# Designing a minibinder against signal transduction protein TRAP

The target was signal transduction protein TRAP from Aliicoccus persicus.

Target sequence: MYAVNGSLTAVDGKVEELKGYLLDASEHMNDVENCYCYLVGENEDDPNSVYIVEIWEDKTAHEASLQLDVFRDLIEKAKPIIAGMDNFPTVNVIGGKLIGR

Starting binder sequence: GEEERRERIEEKAERTKRELKRELRERGLEKFEVEEKFDGETVWLEVRANDDGRELIARIYFNPSSVNSSAIKLIILFFTDKNQ

In silico complex, binder last:
């Protein structure tokens, strides 16, 4: 399994709208077979950013996801209210617990 | 040790910076900056470009064990995708 972590920083005053777009996208991930986890979260120390935690079958599956309609639609809607993004180091998962969503 | 770990990260960051610049220019983005940053612990690249009157910022953070090719593709898409 391949874990991906990042955040998107909203244009001032737009973080709740950005959360809405990402939550909508996360619901569609239930239909994506090689996506094992797609979590949308917040950090109280960085309140204008939305954090995304993802687990994919492998690196190829994650790279292919960038061509999915759900991802392309997300970018089209959200890009006008995104001021920035942070891409944290990826993780090759070597074990642990993952339970049903 | 730590010096060797840091050197691998710096080499990875420099290769990623060259690839980003090449890919962004090939897709027609002419006004952008890619700067390597270090805060004493963490190395990252910052990509800055103006899009429709506002500055956009994207970052890639590094560790010694992985090349984040997915982040490169995501940043290229973020700065150059024009869905009309």
């Amino acid at each position: 399994m391949y874990a991906v972590n990042g955040s998107l920083t909203a244009v001032d005053g737009k973080v709740e709208e950005l959360k809405g777009y990402l939550l909508d996208a996360s619901e569609h991930m239930n239909d994506v077979e090689n996506c094992y986890c797609y979590l949308v979260g917040e950090n109280e120390d960085d309140p204008n950013s939305v954090y995304i935690v993802e687990i994919w079958e492998d690196k190829t599956a994650h790279e292919a996801s960038l061509q999915l309609d759900v991802f392309r639609d997300l970018i089209e809607k959200a890009k006008p209210i995104i001021a920035g993004m942070d891409n944290f180091p990826t993780v090759n998962v070597i074990g642990g617990k993952l339970i049903g969503r | 040790g730590e010096e060797e770990r840091r050197e691998r990260i710096e080499e990875k960051a420099e290769r990623t910076k060259r690839e980003l610049k090449r890919e962004l220019r090939e897709r027609g983005l002419e006004k952008f900056e890619v700067e390597e940053k270090f805060d004493g612990e963490t190395v990252w690249l910052e990509v800055r470009a103006n899009d429709d009157g506002r500055e956009l910022i994207a970052r890639i953070y590094f560790n010694p064990s992985s090349v984040n090719s997915s982040a490169i593709k995501l940043i290229i898409l973020f700065f150059t995708d024009k869905n009309q």

All structures and outcomes below were computed rather than measured, so they remain plausible but untested predictions.

## Round 1

Mutating binder phenylalanine 78 to glutamate and phenylalanine 79 to tyrosine sharply decreased predicted affinity. Phe78, in the binder's second helix, had rested against target Ile82 and Met85, while Phe79 only grazed target Lys79. The variant could not be placed reliably. A charge on that hydrophobic patch was a likely cause, though neither mutation was tested alone.

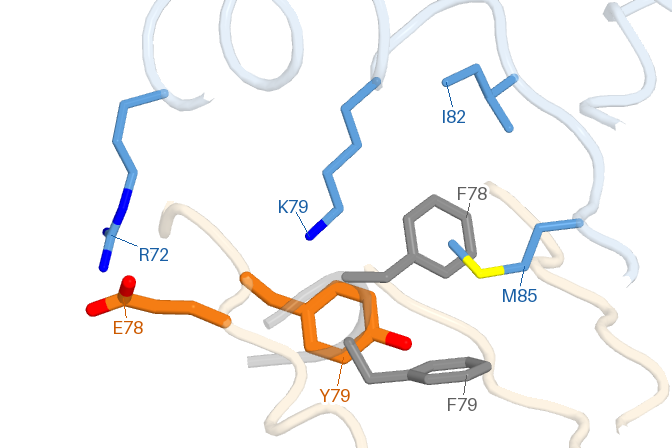
Phenylalanine 78 to glutamate and phenylalanine 79 to tyrosine, overlaid on the earlier pose near target Lys79, Ile82 and Met85, with old side chains gray, new ones orange and target residues blue. Throughout, dashed lines are the polar contacts of just the one model drawn; the discussion ignores those that don't recur across predictions.

## Round 2

With binder asparagine 68 changed to serine and leucine 77 to glutamine, computed binding went far down. Loop residue Asn68 had scarcely reached target Thr90, whereas Leu77 lay against target Phe71. No dependable binding mode emerged, perhaps because polar glutamine was a poor partner for that aromatic ring.

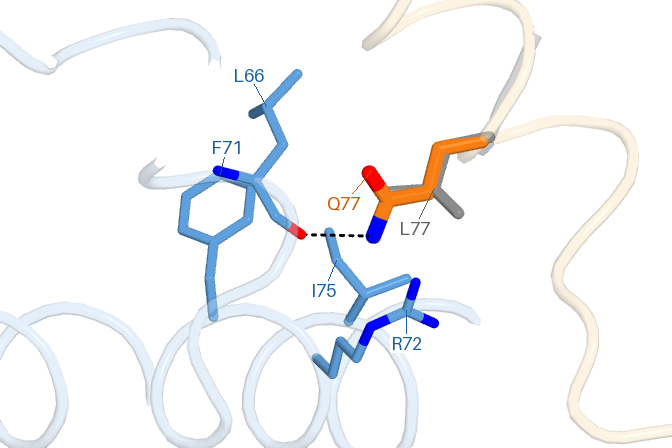
Leucine 77 to glutamine, near target Leu66, Phe71 and Ile75.

## Round 3

Binder arginine 54 went to histidine and alanine 58 to proline, and the modelled interface deteriorated badly. Both sat in the third strand, where Arg54 had hydrogen-bonded to the backbone of target Lys79, Pro80 and Ile82, and Ala58 had touched target Met85. The variant's placement was uncertain. Proline may have distorted the strand, and histidine lacked arginine's reach.

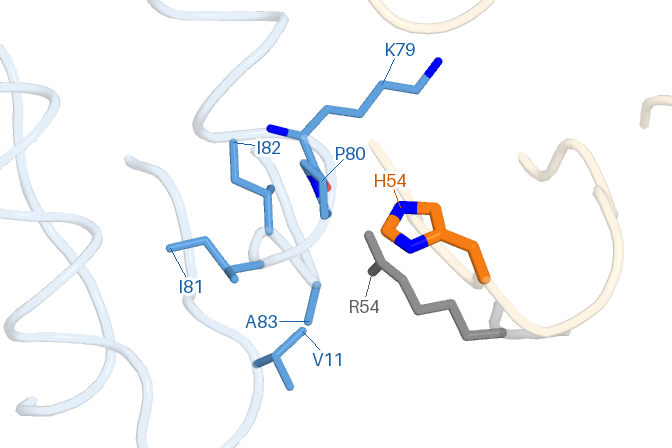
Arginine 54 to histidine, near target Lys79, Pro80 and Ile82.

## Round 4

Four binder mutations came together: tyrosine 61 to phenylalanine, asparagine 63 to aspartate, leucine 77 to methionine and phenylalanine 78 to leucine. Predicted affinity increased greatly, and this variant became the current lead.

In the binder's third strand, Phe61 gave up tyrosine's hydrogen bond to target Asp86 but still lay against Asp86, Phe88 and Pro89. Binder Asp63 kept the loop's contact with Pro89. In the helix, Leu78 still covered target Ile82 and Met85, while Met77 reached target Ile75 as well as Phe71 and took over the backbone hydrogen bond to Lys79. Binder Lys73 and Leu74 also gained contact with target Leu66. The helix plausibly fitted the hydrophobic surface better, but no single mutation could be credited.

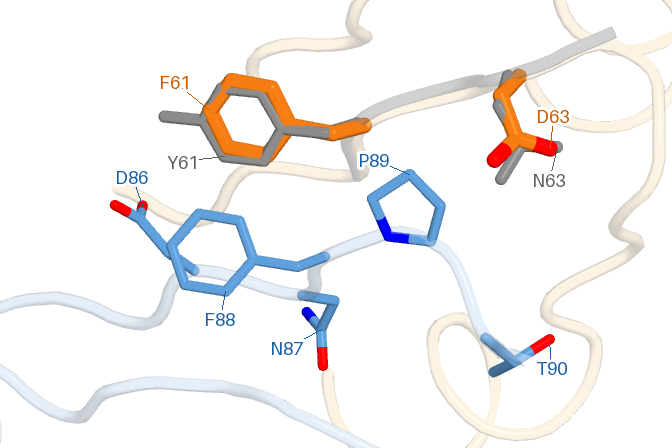
Tyrosine 61 to phenylalanine and asparagine 63 to aspartate, near target Asp86, Phe88 and Pro89.

## Round 5

Changing binder alanine 58 to arginine, isoleucine 60 to alanine, aspartate 63 to glutamate and leucine 74 to isoleucine was expected to hurt severely. Ala58 and Leu74 had shared target Met85, with Leu74 also meeting target Leu66 and Phe71. Bulky arginine or beta-branched isoleucine might have disrupted this cluster, but there was no trustworthy complex to inspect.

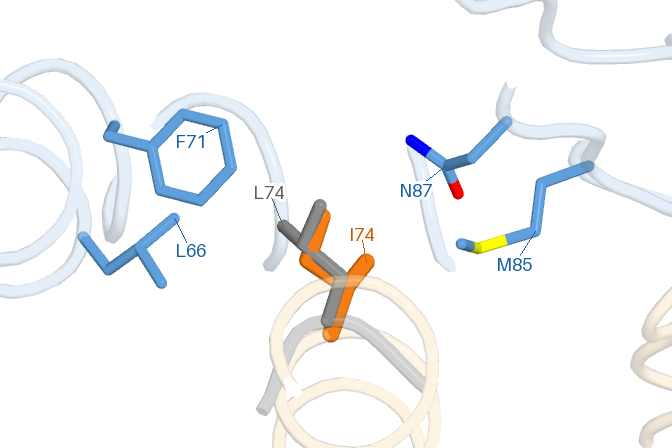
Leucine 74 to isoleucine, near target Leu66, Phe71 and Met85.

## Round 6

After binder serine 70 was mutated to alanine and lysine 82 to glutamate, computed binding went up, and both mutations were carried forward. Ala70 lost serine's hydrogen bond to target His62 and only brushed His62, Glu63 and Leu66. Binder position 82 made no lasting contact either way, although neighbouring Asn83 gained a backbone hydrogen bond to target Arg72. Alanine's preference for helices may have contributed.

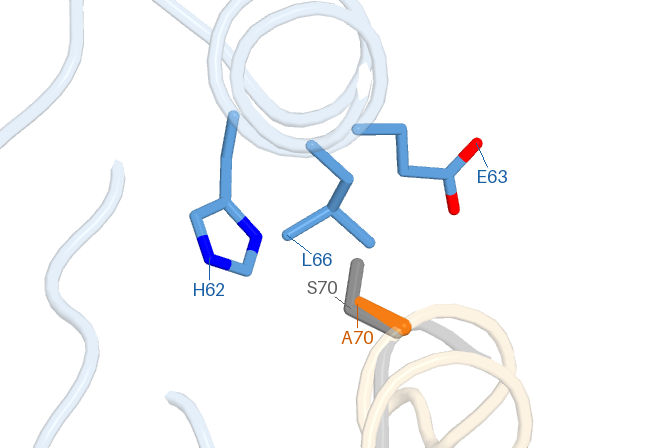
Serine 70 to alanine, near target His62, Glu63 and Leu66.

## Round 7

Mutating binder arginine 54 to histidine and lysine 73 to glutamate left predicted affinity lower than the current lead's. His54 touched target Val11 but lost arginine's hydrogen bonds to the backbone of target Pro80 and Ile82. Glu73 met target Leu66 as lysine had. The missing bonds offered the simplest explanation, though the charge reversal could also have mattered.

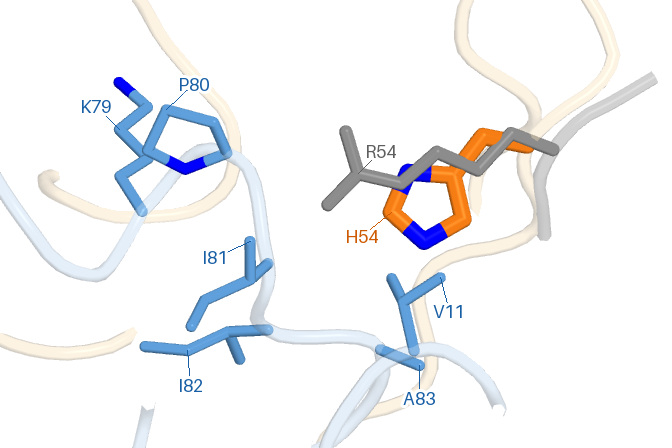
Arginine 54 to histidine, near target Val11, Pro80 and Ile82.

## Round 8

Binder arginine 54 to histidine was paired with serine 65 to glutamine, and computed binding went down steeply. Neither new residue held a stable contact. Arginine's bonds to the target backbone vanished, and binder Leu56 and Ile57 both let go of target Ala83, suggesting that this end of the strand had loosened.

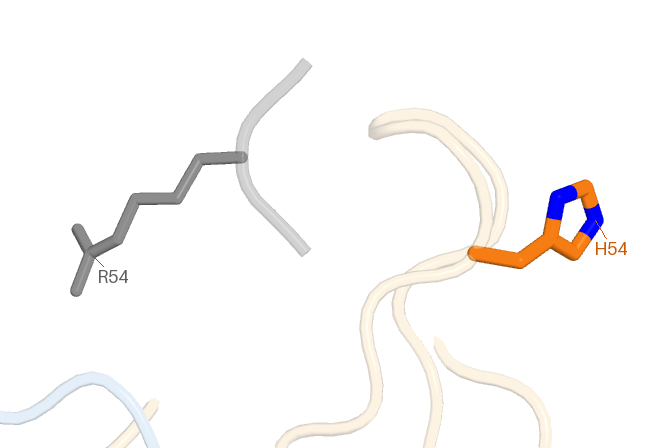
Arginine 54 to histidine, with the old binder overlaid on the new pose and no target residue close enough to draw.

## Round 9

The binder mutations were alanine 58 to glycine, arginine 59 to asparagine, alanine 70 to arginine and lysine 73 to valine. Predicted affinity was much lower. Gly58 nearly lost touch with target Met85, and Asn59 replaced the salt bridge to target Asp86 with a hydrogen bond. Arg70 gained a salt bridge to target Glu54 and hydrogen bonds to His62 and Ser65. A more flexible, less firmly anchored strand may have outweighed those gains.

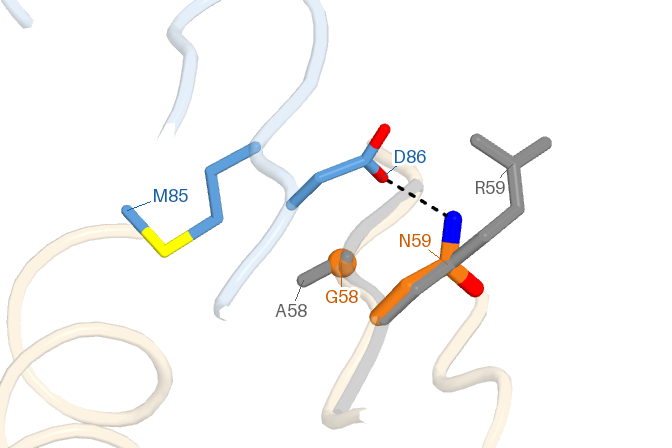
Arginine 59 to asparagine and alanine 58 to glycine, near target Met85 and Asp86.

## Round 10

When binder phenylalanine 61 went to methionine, serine 69 to histidine, isoleucine 75 to leucine and glutamine 84 to arginine, the modelled interface deteriorated markedly. Met61 kept target Phe88 and Pro89 but lost Asp86. His69 touched target Glu63 without serine's hydrogen bond, Leu75 drew back from target Met85, and Arg84 found no lasting partner. Several small losses probably added up.

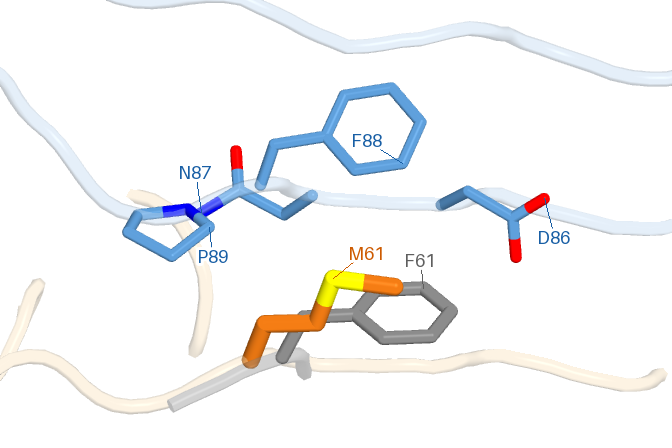
Phenylalanine 61 to methionine, near target Asp86, Phe88 and Pro89.

## Round 11

Changing binder isoleucine 57 to glutamate and serine 69 to valine greatly decreased predicted affinity. Glu57 preserved the backbone pairing with target Ala83 and Met85, but binder Arg59 lost a backbone hydrogen bond to target Asn87. Val69 had no hydroxyl to offer target Glu63. That missing bond, echoing the previous round, may have mattered, as may glutamate's weaker preference for strands.

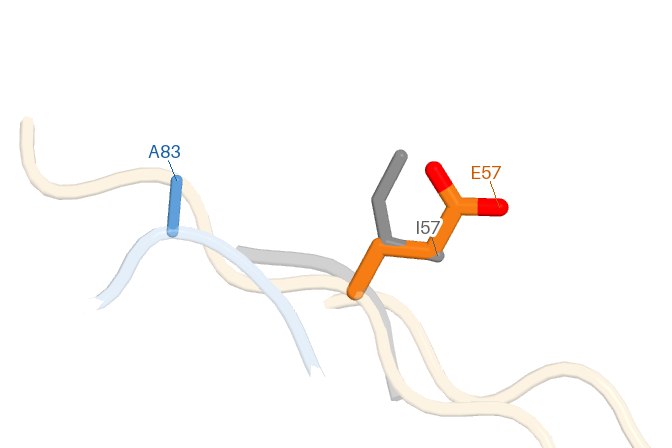
Isoleucine 57 to glutamate, near target Ala83.

## Round 12

Together, binder isoleucine 57 to alanine, alanine 58 to lysine, isoleucine 75 to tryptophan and leucine 78 to glutamate were expected to hurt badly. Ile57 had paired with the target strand, and Ala58, Ile75 and Leu78 had all gathered around target Met85. No convincing arrangement remained, plausibly because two charges and a large ring now crowded a hydrophobic site.

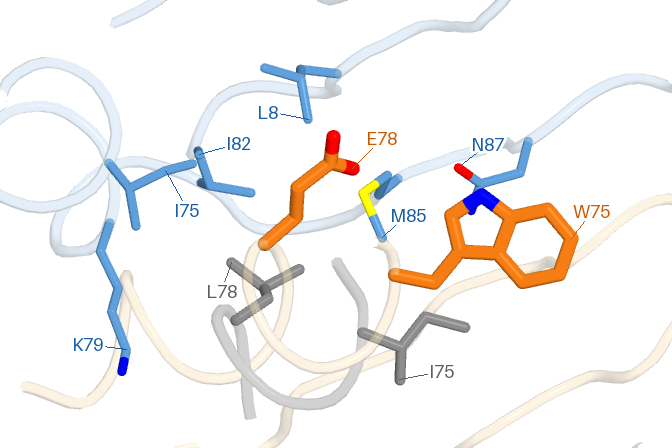
Leucine 78 to glutamate and isoleucine 75 to tryptophan, overlaid on the earlier pose near target Ile82 and Met85.

## Round 13

Binder leucine 56 was mutated to phenylalanine, phenylalanine 61 to threonine, threonine 80 to glutamate and asparagine 83 to glutamate. Computed binding went down sharply, and the binder's position became uncertain. Leu56 had touched target Ala83, while Thr80 and Asn83 had bonded through their backbones to target Lys79 and Arg72. Among other possible causes, threonine was probably too small to cover target Phe88 and Pro89 as Phe61 had.

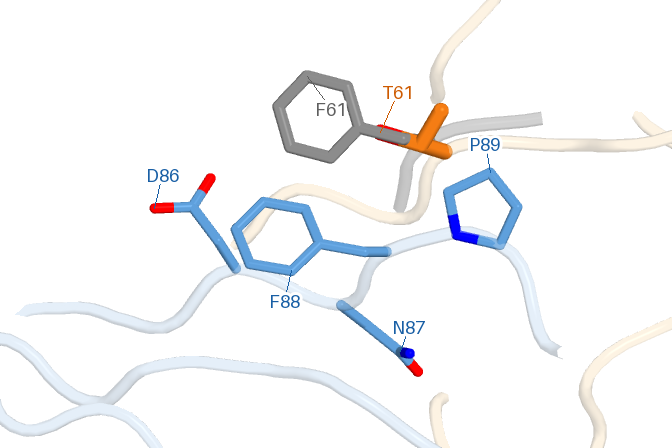
Phenylalanine 61 to threonine, near target Asp86, Phe88 and Pro89.

## Round 14

With binder arginine 54 changed to valine and threonine 80 to tryptophan, predicted affinity was far lower. Trp80 retained the backbone hydrogen bond to target Lys79, although binder Asn83 lost its bond to target Arg72. Short, nonpolar Val54 could not replace arginine's bonds to target Pro80 and Ile82, again suggesting a need for a long hydrogen-bond donor.

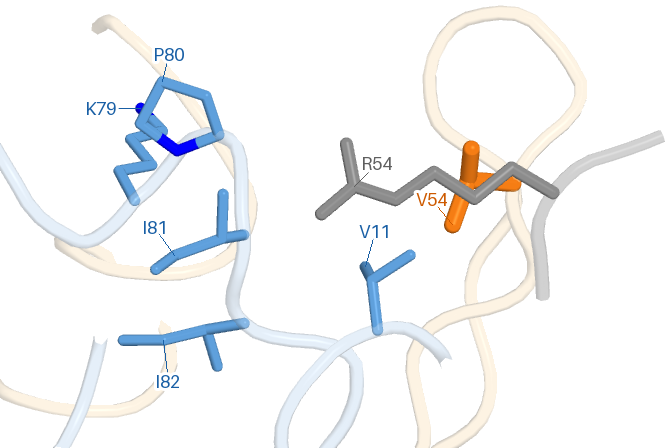
Arginine 54 to valine, near target Val11, Pro80 and Ile82.

## Round 15

Mutating binder aspartate 51 to glutamine and serine 65 to glutamine improved the modelled interface, and this variant became the current lead. Neither position, in the second strand and a loop respectively, touched the target consistently before or after. Binder Leu56 gained contact with target Ile82, while binder Asn83 lost its bond to target Arg72. These contacts did not clearly explain the gain.

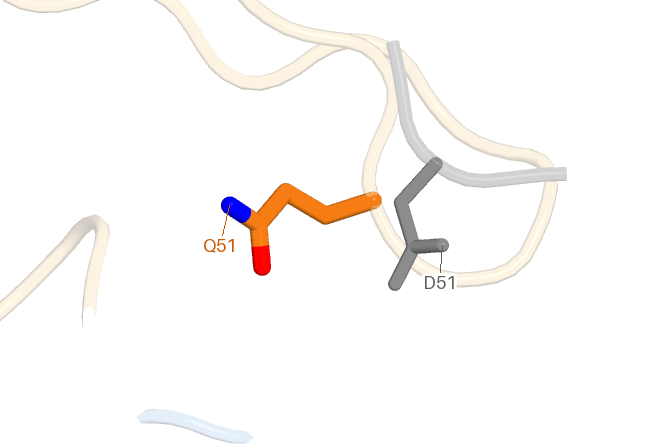
Aspartate 51 to glutamine, with no target residue close enough to draw.

## Round 16

Binder leucine 74 to lysine and glutamate 82 to proline left predicted affinity essentially unchanged, and neither was kept. Lys74 maintained leucine's contacts with target Leu66, Phe71 and Met85 and added a hydrogen bond to Asn87. Pro82 merely skimmed target Lys79. Lysine's hydrocarbon stem presumably stood in for leucine while its charged tip found a polar partner.

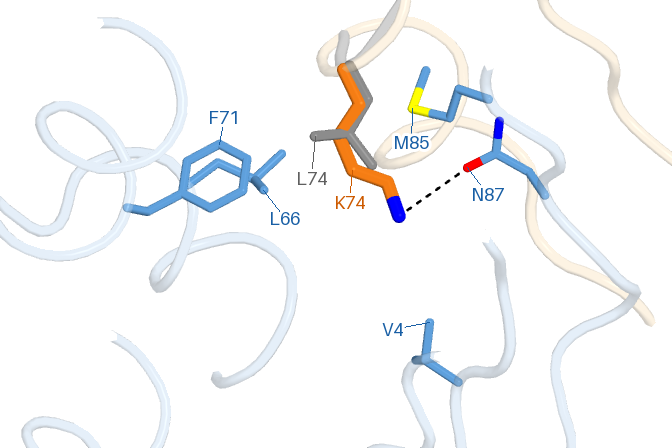
Leucine 74 to lysine, near target Leu66, Phe71, Met85 and Asn87.

## Round 17

After binder arginine 18 went to alanine and isoleucine 57 to valine, predicted affinity decreased. Position 18, in the first helix, had no persistent target contact, and Val57 kept the backbone pairing with target Ala83 and Met85. Contacts shifted in the binder loop around Ser66 and Val67, but the cause of the decrease remained unclear.

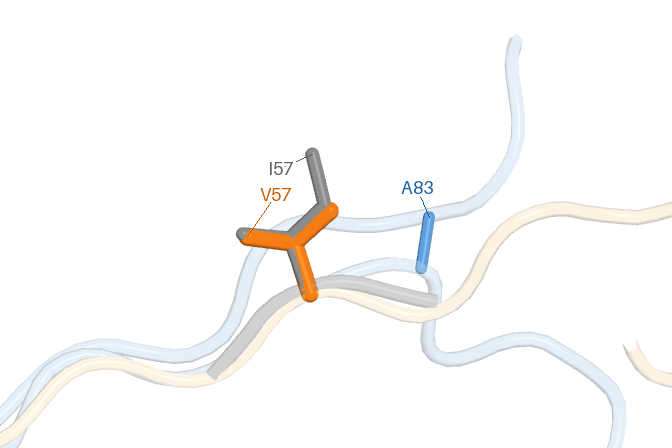
Isoleucine 57 to valine, near target Ala83.

## The resulting design and what the target wants

The best design came from round 15, with far higher predicted affinity than the start. It carried the mutations of rounds 4, 6 and 15: Gln51, Phe61, Asp63, Gln65, Ala70, Met77, Leu78 and Glu82.

Final binder sequence: GEEERRERIEEKAERTKRELKRELRERGLEKFEVEEKFDGETVWLEVRANQDGRELIARIFFDPQSVNSAAIKLIIMLFTDENQ

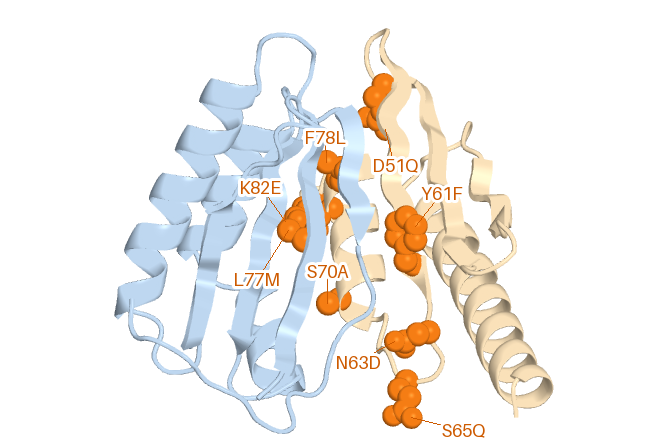
The whole final complex, with the target pale blue, the binder pale orange and side chains that differ from the start as orange spheres.

The predictions favored a binder strand whose positions 57, 59 and 61 paired with the backbone of target Ala83, Met85 and Asn87. Along it, they favored arginine at 54 for the target backbone around Pro80, alanine at 58 beside target Met85, arginine at 59 for target Asp86, and an aromatic ring at 61 over target Phe88 and Pro89.

On the binder helix, they favored hydrophobic Leu74, Ile75, Met77 and Leu78 against the target surface formed by Leu66, Phe71, Ile75, Ile82 and Met85, with binder Ser69 hydrogen-bonding to target Glu63. Lysine appeared tolerable at 74.

Because mutations always came in groups, each preference was an inference. With that caution, the predictions argued against shortening binder Arg54, putting proline, glycine or a long charged residue at 58, removing the hydroxyl at 69, or placing polar or charged side chains at 77 and 78.